Nanobody design against a Tox-PL domain-containing protein from Chitinophaga fulva

Target sequence: MEKGRAPSFLENYFGRKFTYNLTIDQIKGRVGKPGDLGIVISIRGGGSAHVFNIYNNRGIIQFLDAQTGKVANLKDNYKVFGLLRTN

Starting nanobody, numbered sequentially along the chain: QVQLVETGGGLVQAGGSLRLSCVASGGTYKIIAMGWFRQAPGKERDFVAGIKWSDGITYYQDSVKGRFTISRDNAKNTVYLQMNSLKPEDTAVYYCKALTGGRPRDFFLRLVWGRGTLVTVSS

The two are predicted to dock like this:
Amino acid sequence: MEKGRAPSFLENYFGRKFTYNLTIDQIKGRVGKPGDLGIVISIRGGGSAHVFNIYNNRGIIQFLDAQTGKVANLKDNYKVFGLLRTN
Amino acid sequence: QVQLVETGGGLVQAGGSLRLSCVASGGTYKIIAMGWFRQAPGKERDFVAGIKWSDGITYYQDSVKGRFTISRDNAKNTVYLQMNSLKPEDTAVYYCKALTGGRPRDFFLRLVWGRGTLVTVSS
Repeated sequence: MEKGRAPSFLENYFGRKFTYNLTIDQIKGRVGKPGDLGIVISIRGGGSAHVFNIYNNRGIIQFLDAQTGKVANLKDNYKVFGLLRTN
Repeated sequence: QVQLVETGGGLVQAGGSLRLSCVASGGTYKIIAMGWFRQAPGKERDFVAGIKWSDGITYYQDSVKGRFTISRDNAKNTVYLQMNSLKPEDTAVYYCKALTGGRPRDFFLRLVWGRGTLVTVSS
């Protein structure tokens, strides 16, 4: 049983709260301008959580795994998404 | 890639003290925050303490408040955990965690864990 404890750590650092219960499309809409940044947390049915950077790279929205640094595809993730904008 | 190395774990009697250290090294990086987590056998990995690198603001789990102190040395990229008045329930593997703001990619956040150091508190 392992869970990331990143949500409170990140919220404290950025002084902002995650907005939960967003769809992937809603998240993309909230980083709609080039250069927009955020953090996406995905929570699976078992309660485990995973953290991604989200970045609008010149109109192309990318998700980057915060632990591996590699591009991720959130189509395979599900359940509950949260977004914390960082800029 | 940044690496975290913890030291200072060991065996101590209840009421005793230990000081953990975690050194961040490797690559070009910006430390945003560092902290300590712990995992007892069969339990979830739980937050213990954290420190924001820019201004030194600290955060503590309620169960360690008043007994544990987190501090940092910016010049050495090191975070410390002074653990006083230790109890058997403090027995766990203690993990250092860092939030870094990416090397050449300043806008990418990275979460990095250390390997952990075992703390055993005997009654």

All structures and binding outcomes here come from computation, and none has been measured.

Q: Would the L109N/L111I variant be expected to bind less well than the starting design?

A: Yes, less well. Neither molecule is placed reliably on the target, so contacts cannot explain these CDR3 edits. The starting design remains the current lead.

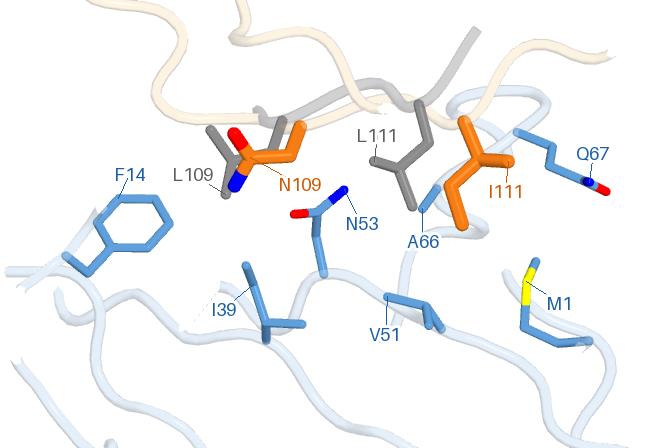
L109N and L111I near target Phe14, Ile39, Val51 and Ala66, with old side chains gray, new ones orange and target residues blue. Here and below, any dashes link polar atoms that lie close in one sampled model; the text counts only contacts that most of the models share.

Q: Is the F108L variant a weaker or stronger predicted partner?

A: Apparently neither. An aliphatic side chain replaces a CDR3 ring, but with the binding mode still uncertain, the tie teaches little. The edit is dropped.

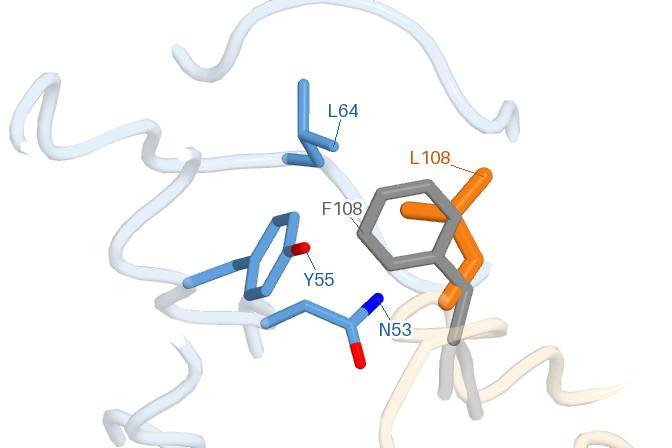
F108L with target Asn53, Tyr55 and Leu64.

Q: Is Y59S predicted to be deleterious to binding?

A: No, it is roughly neutral. This CDR2 edit removes a ring, again with no dependable pose to interpret. The current lead stays.

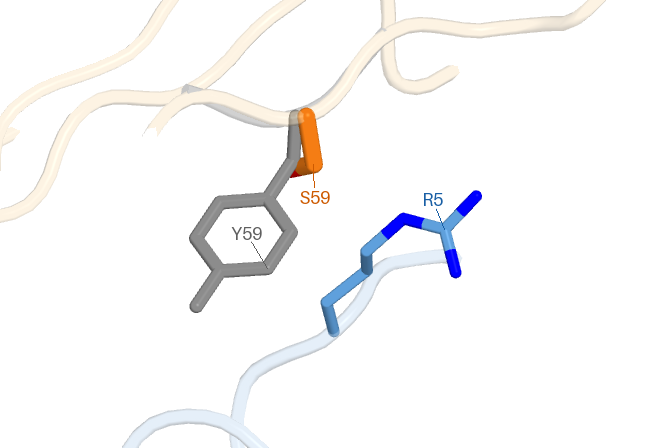
Y59S near target Arg5, with the old binder laid onto the new pose.

Q: Does L109V hurt modelled binding?

A: No, it helps greatly, and a definite pose emerges. In CDR3, Val109 nestles against target Phe14 and Ile39, while its backbone hydrogen-bonds to target Asn53. Valine is shorter than leucine and favors an extended backbone, which may suit this hydrophobic site on the target's strands. This becomes the current lead.

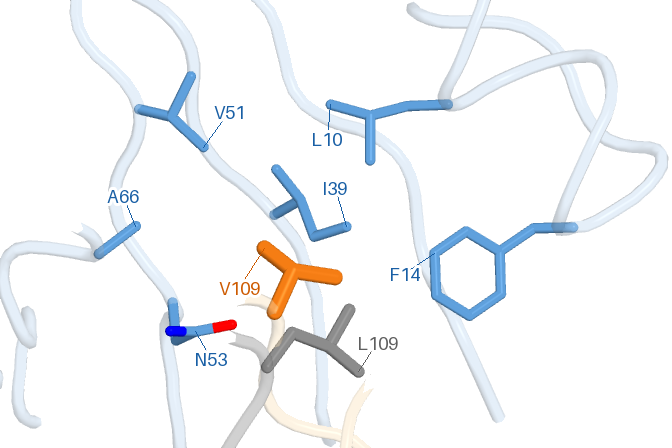
L109V among target Leu10, Phe14, Ile39 and Asn53.

Q: Would the S54G/L99G variant be expected to bind less well than the current lead?

A: Yes, less well. CDR2 loses the hydrogen bond from Ser54 to target Asn12. In CDR3, Leu99 rested on target Leu10, whereas glycine only grazes target Phe9. The pose shifts, making new contacts but pulling binder Ile32, Lys52 and Tyr59 off that ring. Either missing side chain could be responsible, and neither edit is kept.

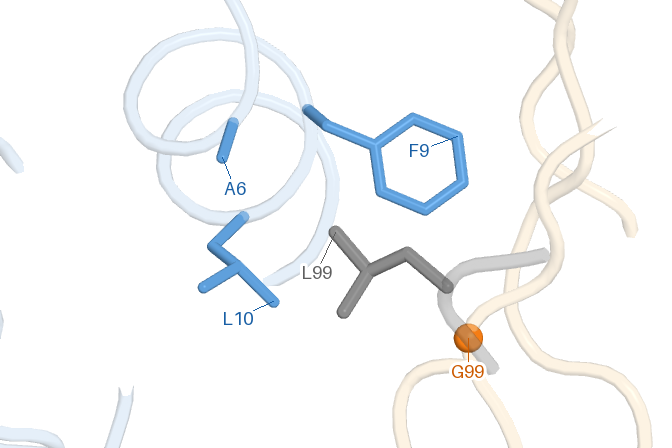
L99G opposite target Ala6, Phe9 and Leu10.

Q: Is the K52M/Y59H variant a weaker or stronger predicted partner?

A: Stronger, it appears. In CDR2, Met52 retains lysine's contacts with target Phe9 and Asn12 and adds Tyr13. His59 stays on target Phe9 and also reaches Arg5. Uncharged methionine plausibly suits this aromatic helix face, though the credit cannot be divided. Both edits are carried forward, despite binder Ile32 leaving target Phe9 and binder Ser54 losing its hydrogen bond.

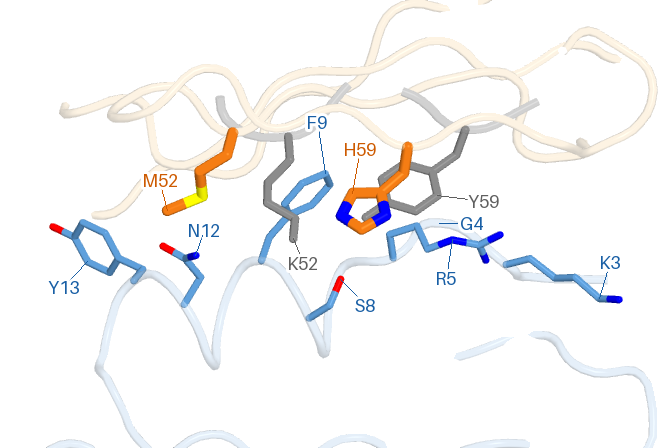
K52M and Y59H beside target Arg5, Phe9, Asn12 and Tyr13.

Q: Is L111F predicted to be deleterious to binding?

A: Yes, deleterious. Like leucine, Phe111 touches target Val51 and Ala66 and shares a backbone hydrogen bond with the latter, but it trades target Gln67 for Ala6. Binder Arg110 even gains contacts, so the loss has no obvious cause; the rigid ring may fit less comfortably. Leu111 stays.

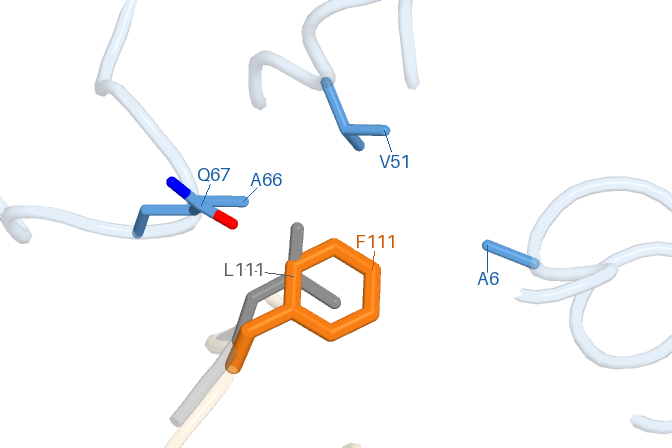
L111F with target Ala6, Val51, Ala66 and Gln67.

Q: Does the G35D/F107P pair hurt modelled binding?

A: Yes, it hurts, and the nanobody docks differently. In CDR1, Gly35 had no stable contact, and aspartate only brushes target Tyr55. In CDR3, Phe107 lay against target Leu37, whereas proline meets target Arg5, Leu10 and Val51, with a backbone hydrogen bond to Asn53. Either the new charge or the lost ring might upset the earlier arrangement. Both edits are discarded.

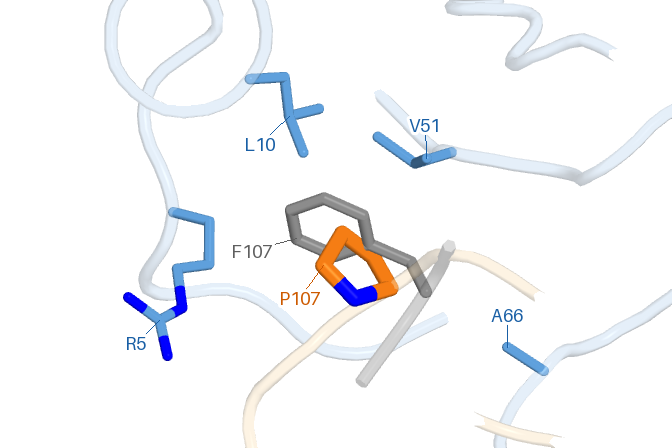
F107P near target Arg5, Leu10 and Val51, with the old binder laid onto the new pose.

Q: Would the D106P variant be expected to bind less well than the current lead?

A: No, it would bind better. Asp106 had no lasting partner, whereas proline sits against target Leu37 and Tyr55. Neighboring binder Phe107 moves from target Leu37 to Tyr13 and Phe14. Proline probably supplies both a nonpolar surface and a useful bend in CDR3. It joins the current lead.

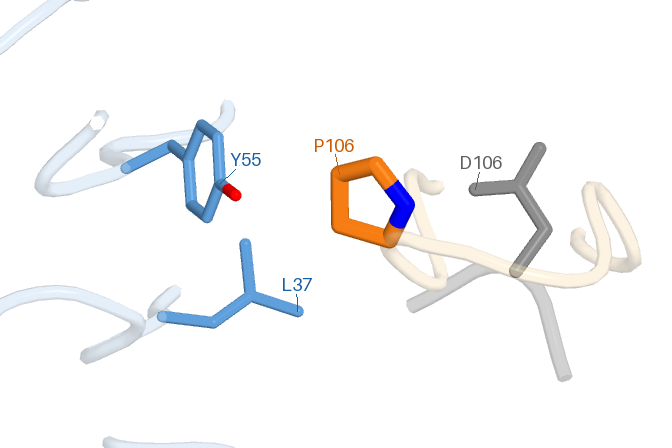
D106P at target Leu37 and Tyr55, with the old binder laid onto the new pose.

Q: Is the H59D/P106W variant a weaker or stronger predicted partner?

A: Much weaker, it appears. The pose shifts, and position 59 exchanges target Phe9 for a salt bridge with target Arg58. Trp106 gives up proline's contacts and merely skims target Tyr13, while binder Phe107 loses both aromatic partners. The salt bridge seems poor compensation for that packing. The current lead stands.

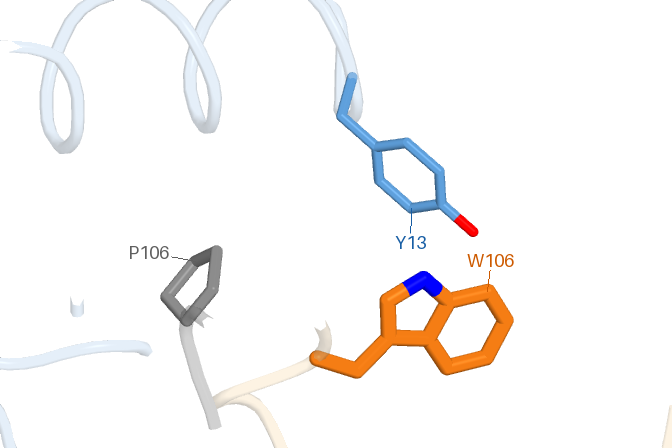
P106W near target Tyr13, with the old binder laid onto the new pose.

Q: Is the L99W/R110L pair predicted to be deleterious to binding?

A: No; it is advantageous. Leu99 reached only target Leu10, but tryptophan spans Ala6, Phe9 and Leu10 on the target helix. Binder framework Phe47 also gains target Phe9. Leu110 forfeits arginine's hydrogen bonding to the target backbone at Ala66 and Gln67, lightly touching Ala66 and Gly69 instead. Broader hydrophobic cover is a likely explanation, though neither edit is tried alone. Both are kept.

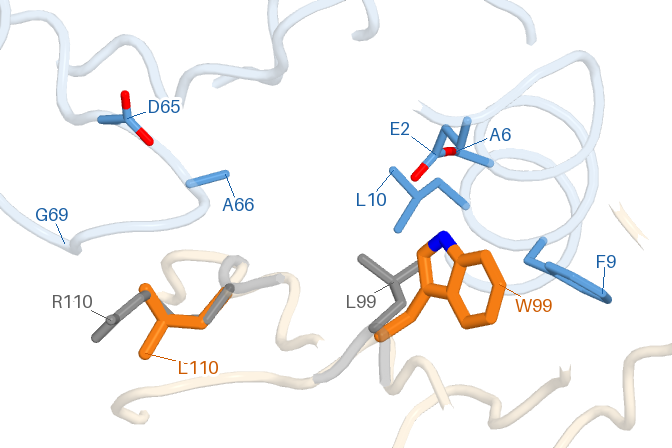
L99W and R110L with target Ala6, Phe9, Leu10, Ala66 and Gly69.

Q: Does the K30R/L111F pair hurt modelled binding?

A: Yes, it hurts badly. In CDR1, Lys30 leans on target Tyr13, which arginine hardly reaches. Phe111 keeps leucine's contacts and adds target Gln67, but binder Trp99 loses target Leu10. A looser hold on the helix may be the cost. Neither edit survives.

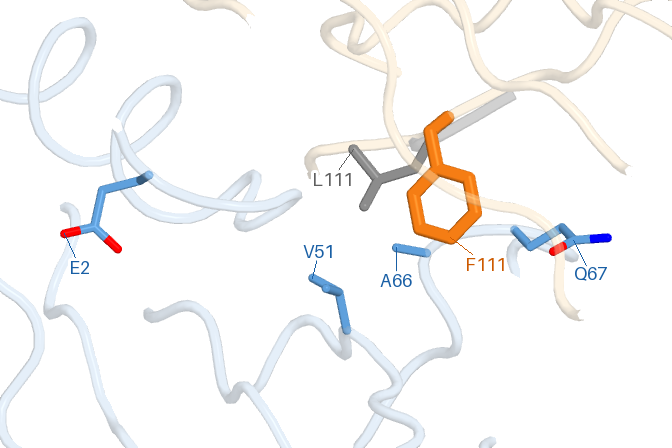
L111F beside target Val51, Ala66 and Gln67.

Q: Would the H59W/P106S variant be expected to bind less well than the current lead?

A: Yes, far less well. Trp59 extends beyond target Phe9 to Arg5 and Ser8, but Ser106 loses target Leu37 and Tyr55. Binder Phe107 returns to target Leu37, and both it and binder Met52 leave target Tyr13. This fits a loop-shaping role for proline, although tryptophan may share the blame. The variant is set aside.

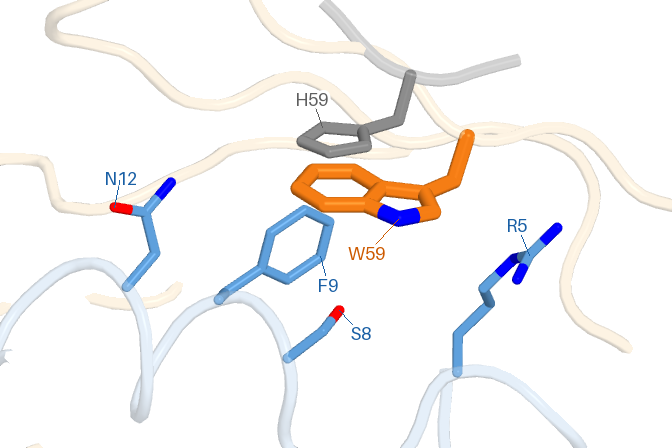
H59W against target Arg5, Ser8, Phe9 and Asn12.

Q: Is the M52L/F108N variant a weaker or stronger predicted partner?

A: Considerably weaker, it appears. Leu52 holds target Phe9 and Asn12 but misses Tyr13. Phe108 covered target Leu37, Asn53, Tyr55 and Leu64; asparagine instead lies by target Ile39 and hydrogen-bonds to Gly38, Asn53 and Thr86. Nearby CDR3 contacts rearrange. The new polar bonds seem not to replace the lost packing, and the current lead is unchanged.

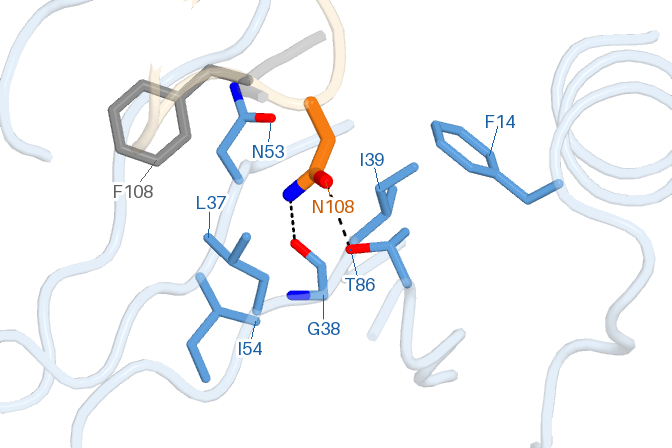
F108N among target Gly38, Ile39, Asn53 and Thr86.

Q: Is K97E predicted to be deleterious to binding?

A: Yes, severely. Lys97, at the base of CDR3, forms a salt bridge with target Glu2; glutamate finds no stable partner and probably repels it. The pose shifts and, despite some new contacts, the salt bridge between binder Glu44 and target Lys3 also breaks. Lys97 is retained.

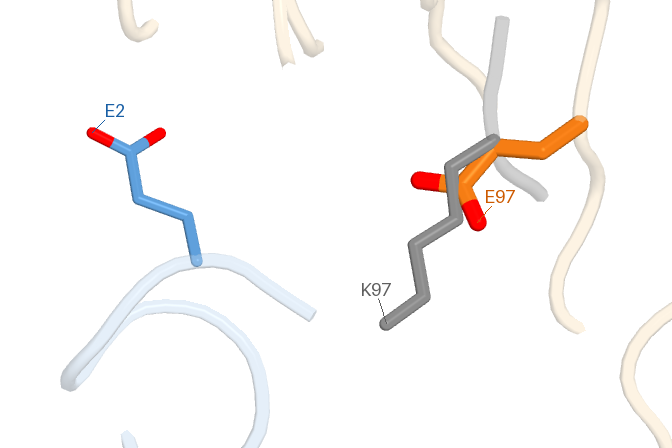
K97E with target Glu2.

Q: Does G101Y hurt modelled binding?

A: Yes, it hurts. Gly101 in CDR3 had no persistent contact, and tyrosine reaches target Tyr13 and Phe14. However, binder Glu44, Phe47 and Met52 lose target Lys3, Phe9 and Tyr13, respectively. The ring may crowd an occupied surface, or the loop may need glycine's flexibility. Glycine stays.

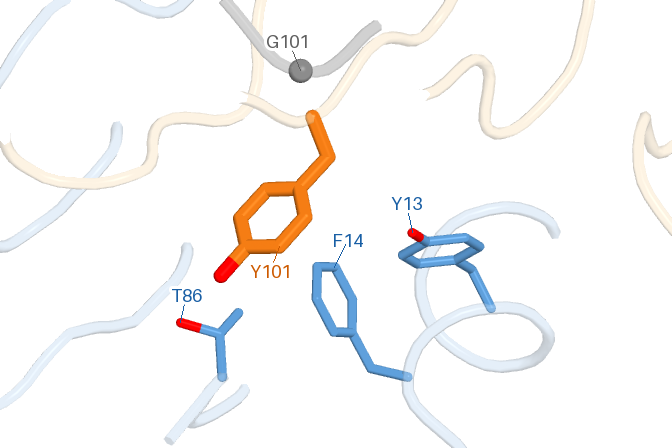
G101Y near target Tyr13, Phe14 and Thr86.

Q: Would the W99Q/F108M variant be expected to bind less well than the current lead?

A: Yes, much less well. Gln99 keeps target Ala6 and Phe9 but loses Leu10, while binder Lys30 and Phe47 lose contacts with the same helix. Met108 touches the same target residues as phenylalanine. That casts suspicion on the smaller, polar glutamine without clearing methionine. Neither is adopted.

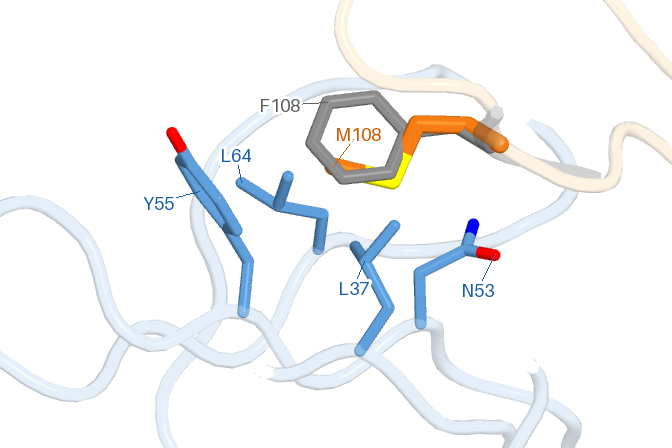
F108M against target Leu37, Asn53, Tyr55 and Leu64.

Q: Is the G50Q/L111P variant a weaker or stronger predicted partner?

A: Far weaker, it appears, and no reliable pose remains. Gly50 in CDR2 just skirts target Phe9, perhaps leaving no room for glutamine. Proline lacks an amide hydrogen and could disrupt the backbone pairing of Leu111 with target Ala66. Both edits are rejected.

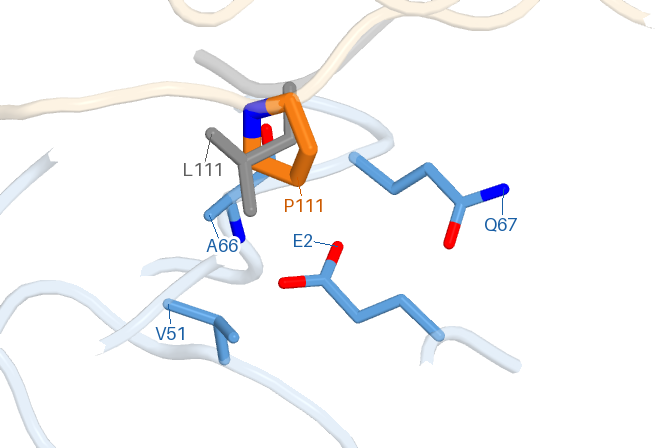
L111P near target Val51, Ala66 and Gln67, with the variant laid onto the earlier design's pose.

Q: Is L111F alone, on the current lead, predicted to be deleterious?

A: Yes, deleterious. Phe111 preserves leucine's contacts and adds target Gln67, and binder Leu110 settles against target Ala66, but binder Trp99 again loses target Leu10. The ring apparently fits less well than leucine, which stays. The larger drop with K30R/L111F suggests that Arg30 carries its own penalty.

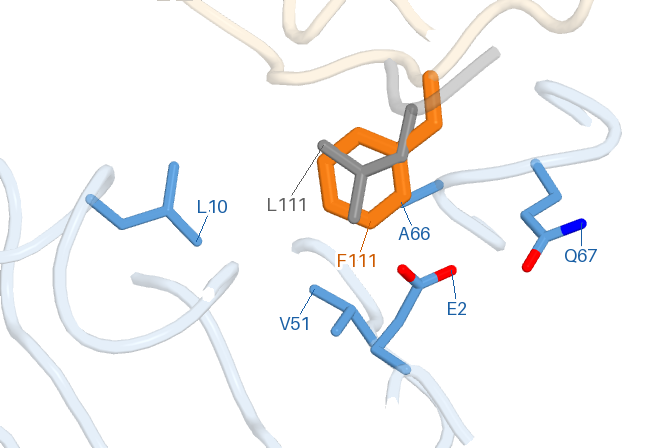
L111F with target Leu10, Val51, Ala66 and Gln67.

The best design combines K52M, Y59H, L99W, D106P, L109V and R110L. It has a confidently modelled interface and is predicted to bind far better than the start.

Final sequence: QVQLVETGGGLVQAGGSLRLSCVASGGTYKIIAMGWFRQAPGKERDFVAGIMWSDGITHYQDSVKGRFTISRDNAKNTVYLQMNSLKPEDTAVYYCKAWTGGRPRPFFVLLVWGRGTLVTVSS

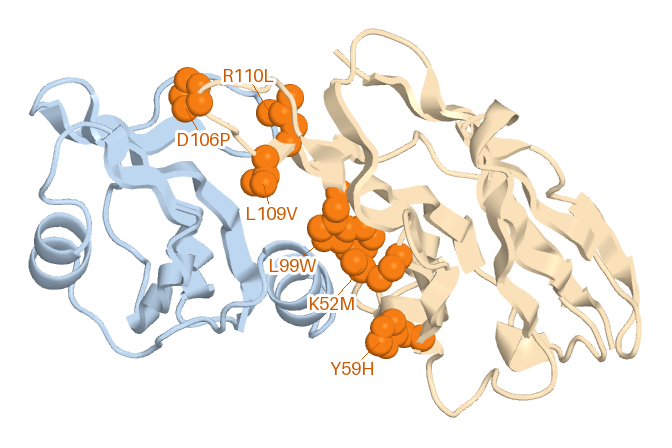
The final complex, with the target pale blue, the binder pale orange and changed side chains as orange spheres.

On the target's strands, the predictions favor a shaped, nonpolar CDR3: Pro106 against target Leu37 and Tyr55, Phe108 over target Tyr55 and Leu64, compact Val109 against target Phe14 and Ile39, and Leu111 at target Val51. Backbone hydrogen bonds from binder positions 109 and 111 to target Asn53 and Ala66 secure this stretch.

On the helix, they favor broad hydrophobic cover, with binder Trp99, Met52, Phe47 and His59 around target Phe9, and binder Phe107 and Lys30 at target Tyr13. Near the target's N-terminus, they favor complementary charges: binder Lys97 for target Glu2 and binder Glu44 for target Lys3.

In the binder, they argue against an acid at 97, phenylalanine at 111 and tyrosine at 101. Paired edits also caution against replacing Pro106 or putting small or polar residues at 99 and 108. An added contact tends not to pay when it displaces existing ones.